# Antibody mutations against a GIY-YIG domain-containing protein

The target was a GIY-YIG domain-containing protein from Pseudomonadota.

Target sequence: MSKAASSWFVYMLECKGSRIYTGITVDVEARYAKHCSGQGAAFTRMHKPVRVVAVMPCADRSEASKAEAQLKKLLRPAKLLWAAEWPWVGP

Starting Fv, with heavy (HC) and light (LC) chains each numbered sequentially: VH: QVQLVQSGAEVKKPGASVKVSCKASGYTFTDHYIHWVRQAPGQGLEWMGRIYPKFGITKYAPRLQDRVTMTRDTSTSTVYMELSSLRSEDTAVYYCARSRGGSLDYWGQGTTVTVSS VL: DVVMTQSPLSLPVTLGQPASISCKSSQSLLLIDGIYLLNWFQQRPGQSPRRLIYWASNRASGVPDRFSGSGSGTDFTLKISRVEAEDVGVYYCMQSLYIPDTFGQGTRLEIK

All structures and outcomes here were predicted computationally, and none was measured in the lab.

## Step 1: HC R100K

HC R100, in CDR-H3, hydrogen-bonded to target E85 through its backbone. After R100K, predicted affinity was about the same, so the starting design remained the reference. Lysine only grazed E85, suggesting that this particular bond was dispensable.

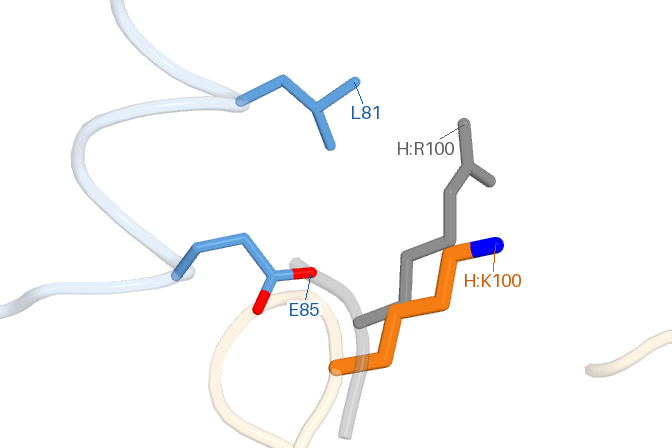
HC R100K near target L81 and E85, with the old side chain gray, the new one orange and target residues blue. Each close-up shows one of several predicted models, with close polar atoms joined by dashes; the text goes by what most predictions agree on, which may be fewer bonds.

## Step 2: HC G56W and LC L31W

HC G56 (CDR-H2) had no stable contact, while LC L31 (CDR-L1) touched target V53, A83 and A84 and bonded to R51 through its backbone. As for this pair, the binder was predicted to bind about as well as before, and neither mutation was kept.

HC W56 reached target K3. LC W31 added L80 and P87 and traded the R51 bond for one to the V53 backbone. LC L37 lost target A84, so gains and losses may have cancelled.

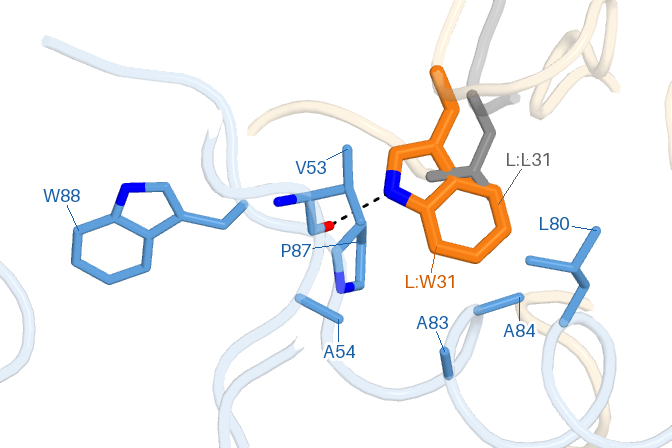
LC L31W among target V53, L80, A83, A84 and P87.

## Step 3: HC Y52V/G101L and LC Y98W

HC Y52 rested on target W86, the HC G101 backbone bonded to E85, and LC Y98 (CDR-L3) touched V89. Compared with the reference, this variant showed a large loss of predicted affinity.

The binder shifted, and both aromatic contacts faded. HC L101 kept its bond and packed against target A84 and E85, but HC S99 and R100 lost their E85 bonds, possibly because leucine crowded the loop.

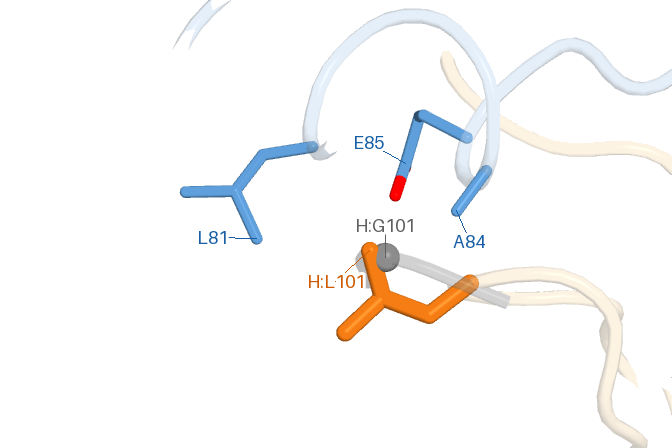
HC G101L beside target L81, A84 and E85.

## Step 4: HC Y52F/K54G

In CDR-H2, HC Y52 lay against target W86, and HC K54 had no lasting partner. With these mutations introduced, predicted affinity rose, and the variant became the reference.

HC F52 retained W86, LC W55 gained target L80, and HC R100 lost its E85 bond. Shedding a hydroxyl or a charge may have helped, but the contacts offered no clear explanation.

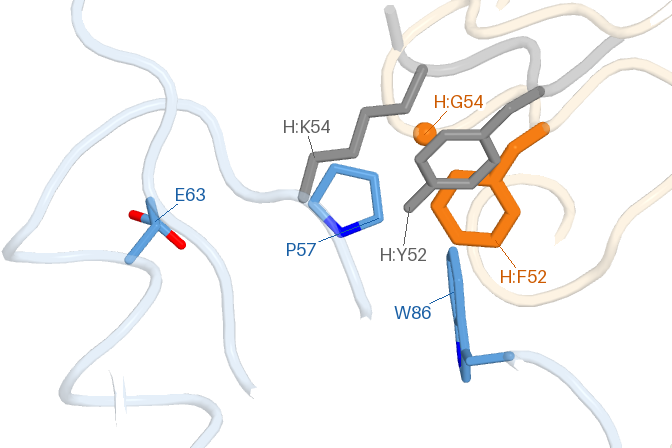
HC Y52F/K54G with target P57, E63 and W86.

## Step 5: HC F55W/S99T and LC I32F

HC F55 touched target P57 and C58, HC S99 hydrogen-bonded to E85, and LC I32 met E14 and V53. After these mutations, computed affinity was lower.

HC W55 exchanged target P57 for A59 and E63, and LC F32 added M12, I20 and L80. However, HC T99 touched E85 without bonding, and LC L31 lost V53. Those losses perhaps outweighed the broader packing.

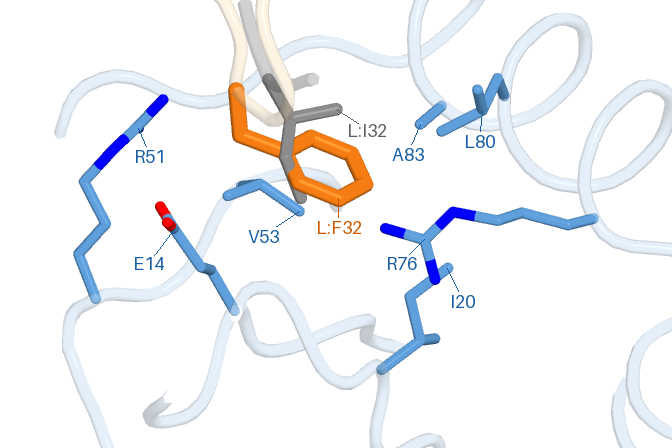
LC I32F among target E14, I20, V53 and L80.

## Step 6: HC G101E and LC I32L

HC G101 offered its backbone to target E85, while LC I32 contacted E14 and V53. As for this combination, the binder ended up binding far worse in the model.

HC E101 kept the bond but put a negative charge beside target E85. Repulsion plausibly explained why the binder moved and HC S99 and G102 lost their E85 bonds. LC L32 traded target V53 for I20 and L80.

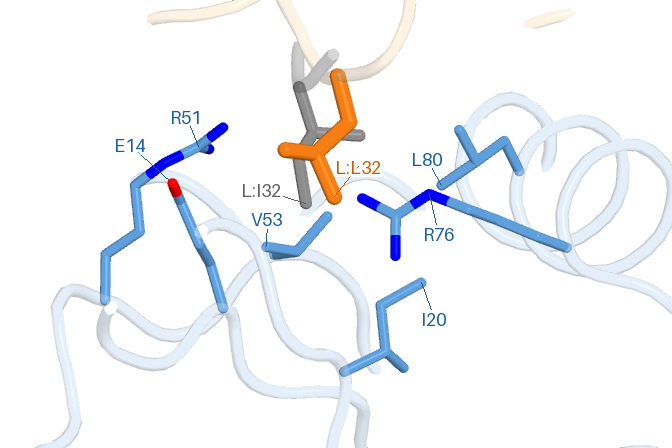
LC I32L near target E14, I20, V53 and L80.

## Step 7: HC S99H/G101M and LC S96W

HC S99 and G101 both bonded to target E85, and LC S96 brushed P87. Against the reference, the triple mutant showed a steep loss of predicted affinity.

In an altered pose, LC W96 packed against P87 and HC M101 kept its backbone bond, but HC H99 hardly reached E85. The added bulk probably fitted poorly.

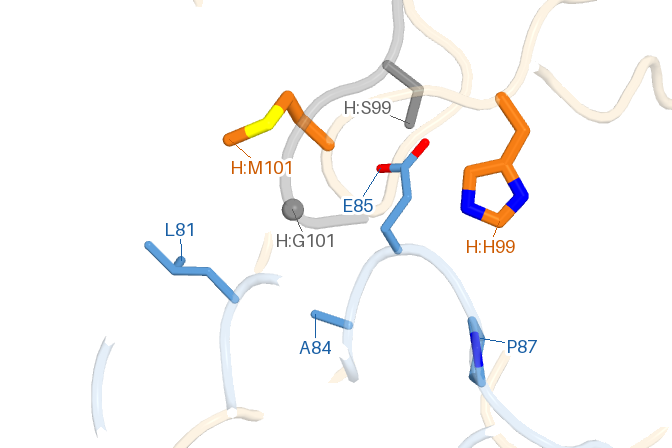
HC S99H/G101M with target L81, A84, E85 and P87.

## Step 8: HC S99I/G101E and LC S96Y

The same positions changed: HC S99 and G101, which held target E85, and LC S96, at the edge of P87. With these mutations introduced, predicted affinity fell sharply.

No reliable binding arrangement emerged, so the new contacts were unknown. Removing the serine hydroxyl while adding an acid near E85 was a plausible cause.

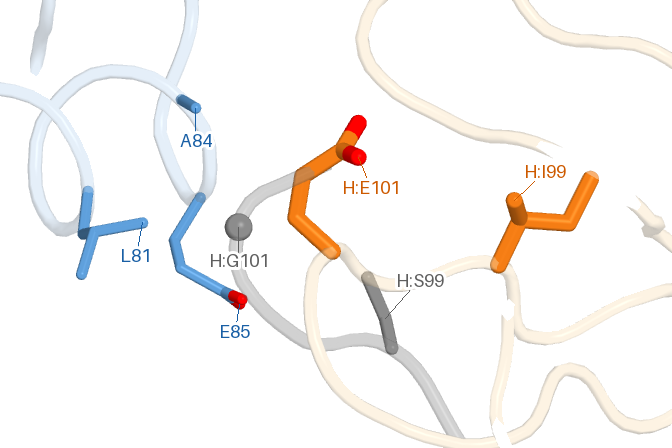
HC S99I/G101E with target L81, A84 and E85.

## Step 9: HC F55Y and LC L31V

HC F55 contacted target P57 and C58, while LC L31 covered V53, A83, A84 and P87. After this pair, modelled affinity was lower.

HC Y55 swapped P57 for A59. LC V31 kept its backbone bond to target R51 but packed only against A83, suggesting that valine was too short for this hydrophobic patch.

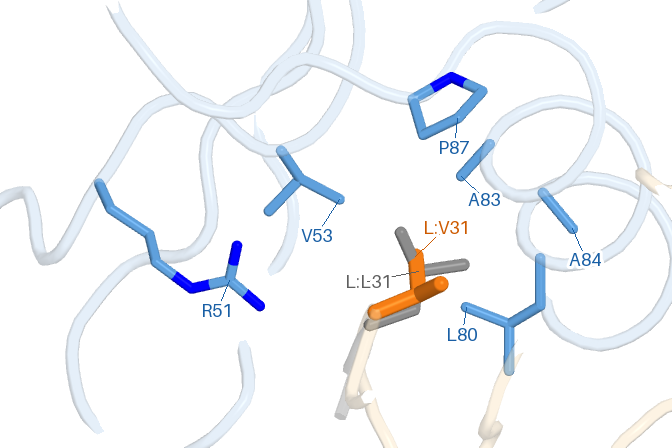
LC L31V facing target R51, V53, A83, A84 and P87.

## Step 10: HC F55Y/R100Y and LC L31W

HC F55 sat on target P57 and C58, HC R100 skimmed L81 and E85, and LC L31 filled the patch around A83. As for this trio, predicted binding ended up about as before, leaving the reference unchanged.

HC Y55 lost P57, while HC Y100 gained L81 packing and a backbone bond to E85. LC W31 covered most of the patch and bonded to the target V53 backbone, but LC L37 again lost A84. The exchanges apparently balanced.

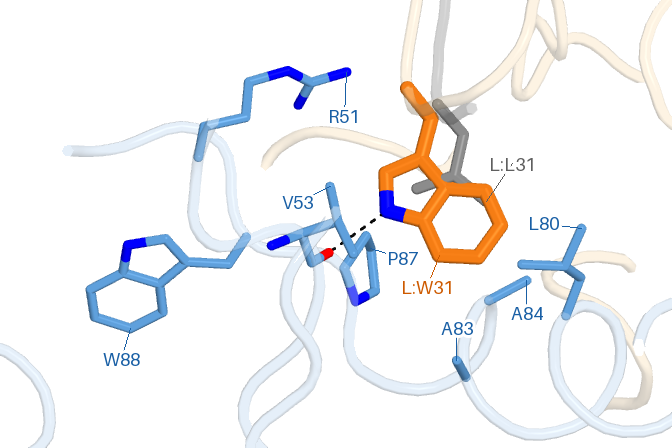
LC L31W beside target R51, V53, L80, A83, A84 and P87.

## Step 11: LC W55Y

LC W55, in CDR-L2, lay across the helical target residues L80, L81 and A84. Compared with the reference, the binder carrying W55Y showed a large loss of predicted affinity.

Tyrosine retained L81 and A84 but lost L80, which LC I32 picked up. This single mutation suggested that the broad indole ring covered the helix in a way a smaller, more polar ring could not.

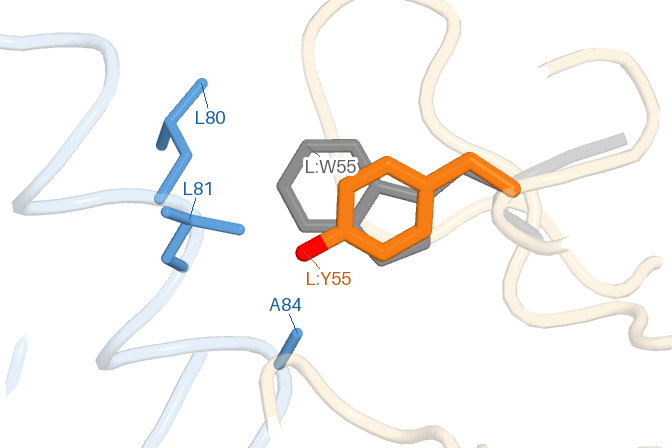
LC W55Y against target L80, L81 and A84.

## Step 12: HC F52Y/R100I and LC L31V

HC F52 touched target W86, HC R100 grazed L81 and E85, and LC L31 spanned V53, A83, A84 and P87. With these mutations introduced, computed affinity fell steeply.

HC Y52 still met W86, and HC I100 made little contact. LC V31 kept only its backbone bond to target R51, again pointing to lost leucine packing as a likely contributor.

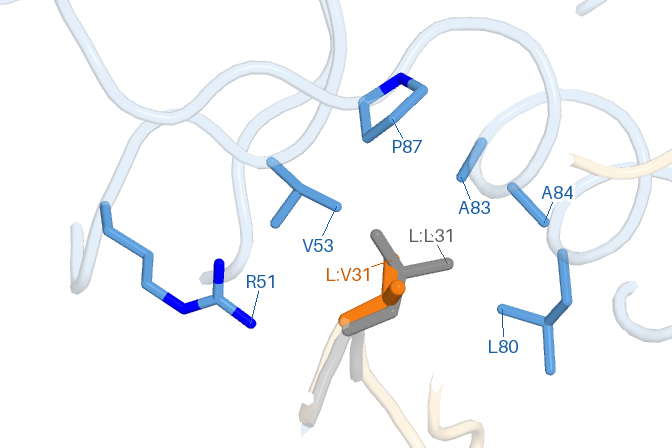
LC L31V near target R51, V53, A83, A84 and P87.

## Step 13: HC F52L/R100N/G102N

HC F52 rested on target W86, HC R100 was loosely engaged, and the HC G102 backbone bonded to A84 and E85. After these mutations, predicted affinity was far lower.

The binder repositioned, with HC L52 on target L74, HC N100 just reaching A78, and HC N102 lacking a stable partner. HC S99 also lost its E85 bond. The close approach to the helix may have required glycine.

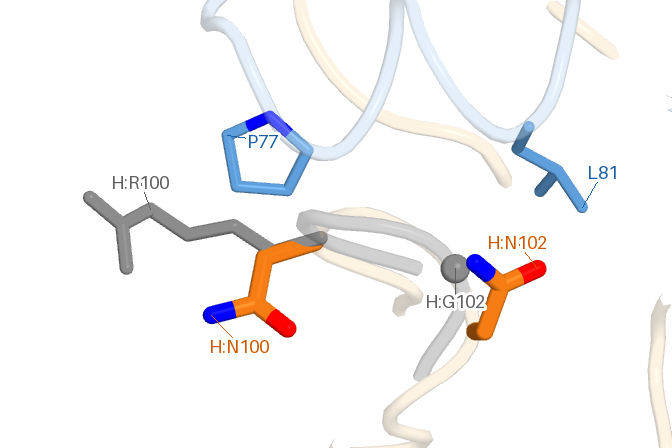
HC R100N/G102N near target P77 and L81, with the old binder overlaid on the new pose.

## Step 14: HC S99N

HC S99 hydrogen-bonded to target E85. As for S99N, the binder ended up with weaker predicted binding.

Asparagine scarcely contacted E85, and HC Y33 and G102 lost their hold on it too. Although asparagine can donate hydrogen bonds, its longer side chain probably had the wrong geometry here.

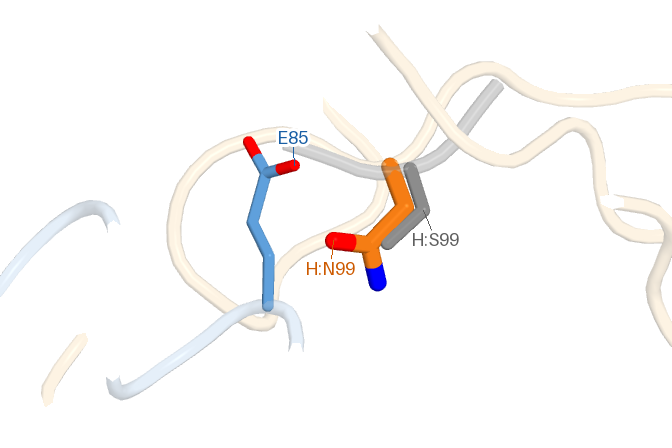
HC S99N beside target E85.

## Step 15: LC L30Y

LC L30, in CDR-L1, made only glancing contact with target R51. Relative to the reference, the binder carrying L30Y showed a gain in predicted affinity and became the new reference.

Tyrosine touched R51 just as lightly, so the contacts did not explain the gain.

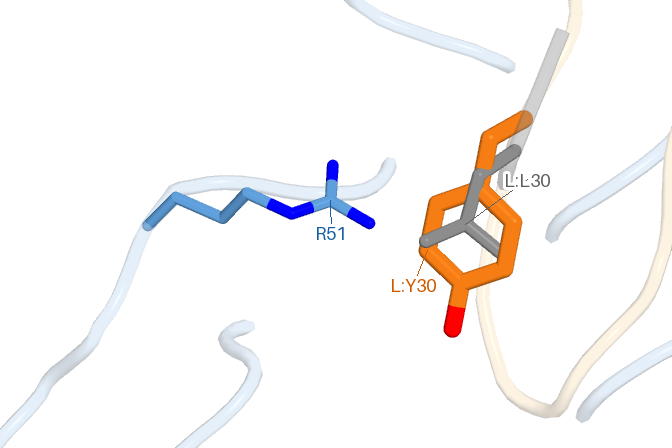
LC L30Y beside target R51.

## Step 16: HC F55W and LC L31I/Y98K

HC F55 now touched target P57, C58 and E63, LC L31 covered the patch around A83, and LC Y98 met V89. With these mutations introduced, modelled affinity fell a long way.

HC W55 lost E63, LC I31 packed only against A84, and LC K98 nearly let go of V89. Thinner packing at all three sites could have contributed.

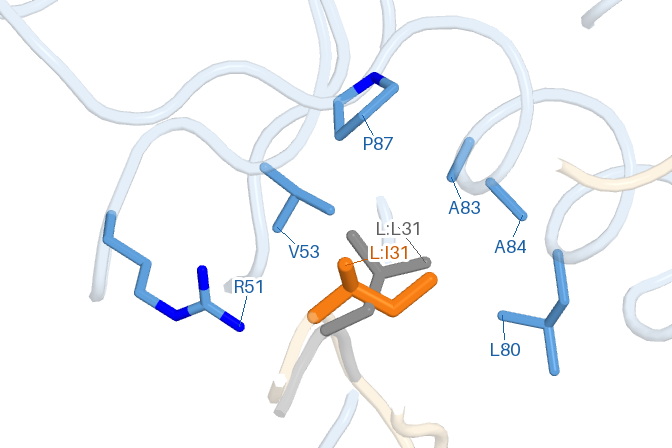
LC L31I among target R51, V53, A83, A84 and P87.

## Step 17: HC Y33I/R100L and LC D33F

HC Y33 (CDR-H1) contacted target E85 and W86, and HC R100 brushed L81 and E85. LC D33 formed a salt bridge with target R76 and touched L80. After these mutations, predicted affinity was higher, and all three were kept.

LC F33 replaced the salt bridge with packing across target E14, S18, I20, R76 and L80. HC I33 retained W86, the HC L100 backbone bonded to E85, and HC R50 gained a bond to the E85 backbone. Either the broader packing or the extra bonds could have driven the gain.

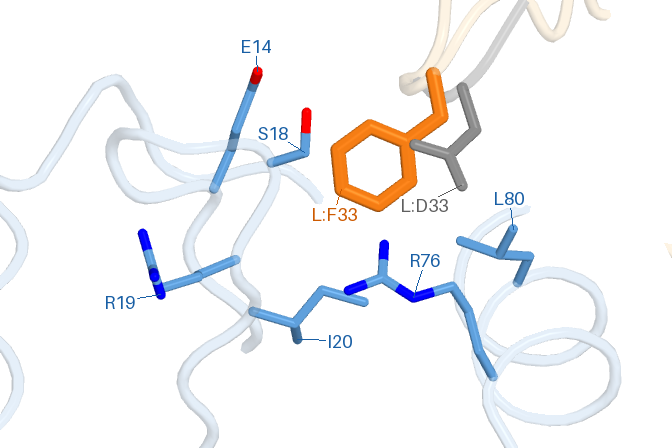
LC D33F among target E14, S18, I20, R76 and L80.

## The resulting design and what the predictions favored

The best design came from step 17 and was predicted to bind far better than the start. It carried HC Y33I/Y52F/K54G/R100L and LC L30Y/D33F.

Final sequence: VH: QVQLVQSGAEVKKPGASVKVSCKASGYTFTDHIIHWVRQAPGQGLEWMGRIFPGFGITKYAPRLQDRVTMTRDTSTSTVYMELSSLRSEDTAVYYCARSLGGSLDYWGQGTTVTVSS VL: DVVMTQSPLSLPVTLGQPASISCKSSQSLYLIFGIYLLNWFQQRPGQSPRRLIYWASNRASGVPDRFSGSGSGTDFTLKISRVEAEDVGVYYCMQSLYIPDTFGQGTRLEIK

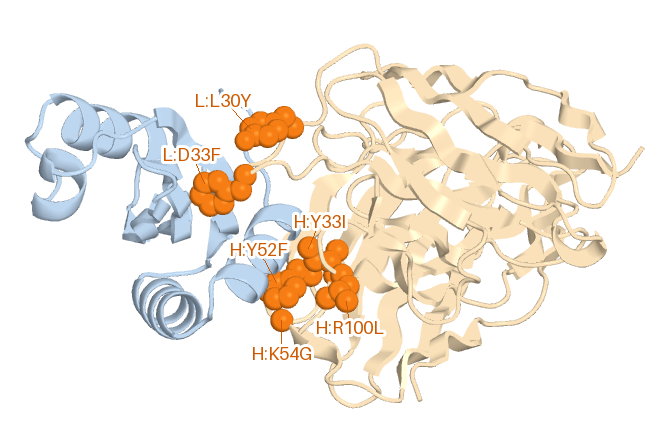
The whole final complex, with the target pale blue, the binder pale orange and side chains differing from the start as orange spheres.

The predictions favored small CDR-H3 residues around target E85: serine at HC 99 for its hydrogen bond, and glycines at HC 101 and 102 for backbone contact. HC 100 was more permissive, accepting lysine alone and tyrosine or leucine in combinations.

Around that polar anchor, they favored hydrophobic coverage. This meant tryptophan at LC 55 on the target helix, leucine at LC 31 (with tryptophan apparently tolerated), and tyrosine at LC 98 on target V89. HC I33 and F52 covered target W86, and LC F33 lay against target I20 and L80, although none of those three mutations was tried alone. Tyrosine at LC 30 helped by itself, for no evident reason.

The predictions disfavored replacing HC S99 or shrinking LC W55. Variants with bulk or negative charge at HC 101, asparagine at HC 102, or a beta-branched residue at LC 31 also fared worse, though each carried other mutations. Extra packing elsewhere never rescued a variant that lost the bond between HC S99 and target E85.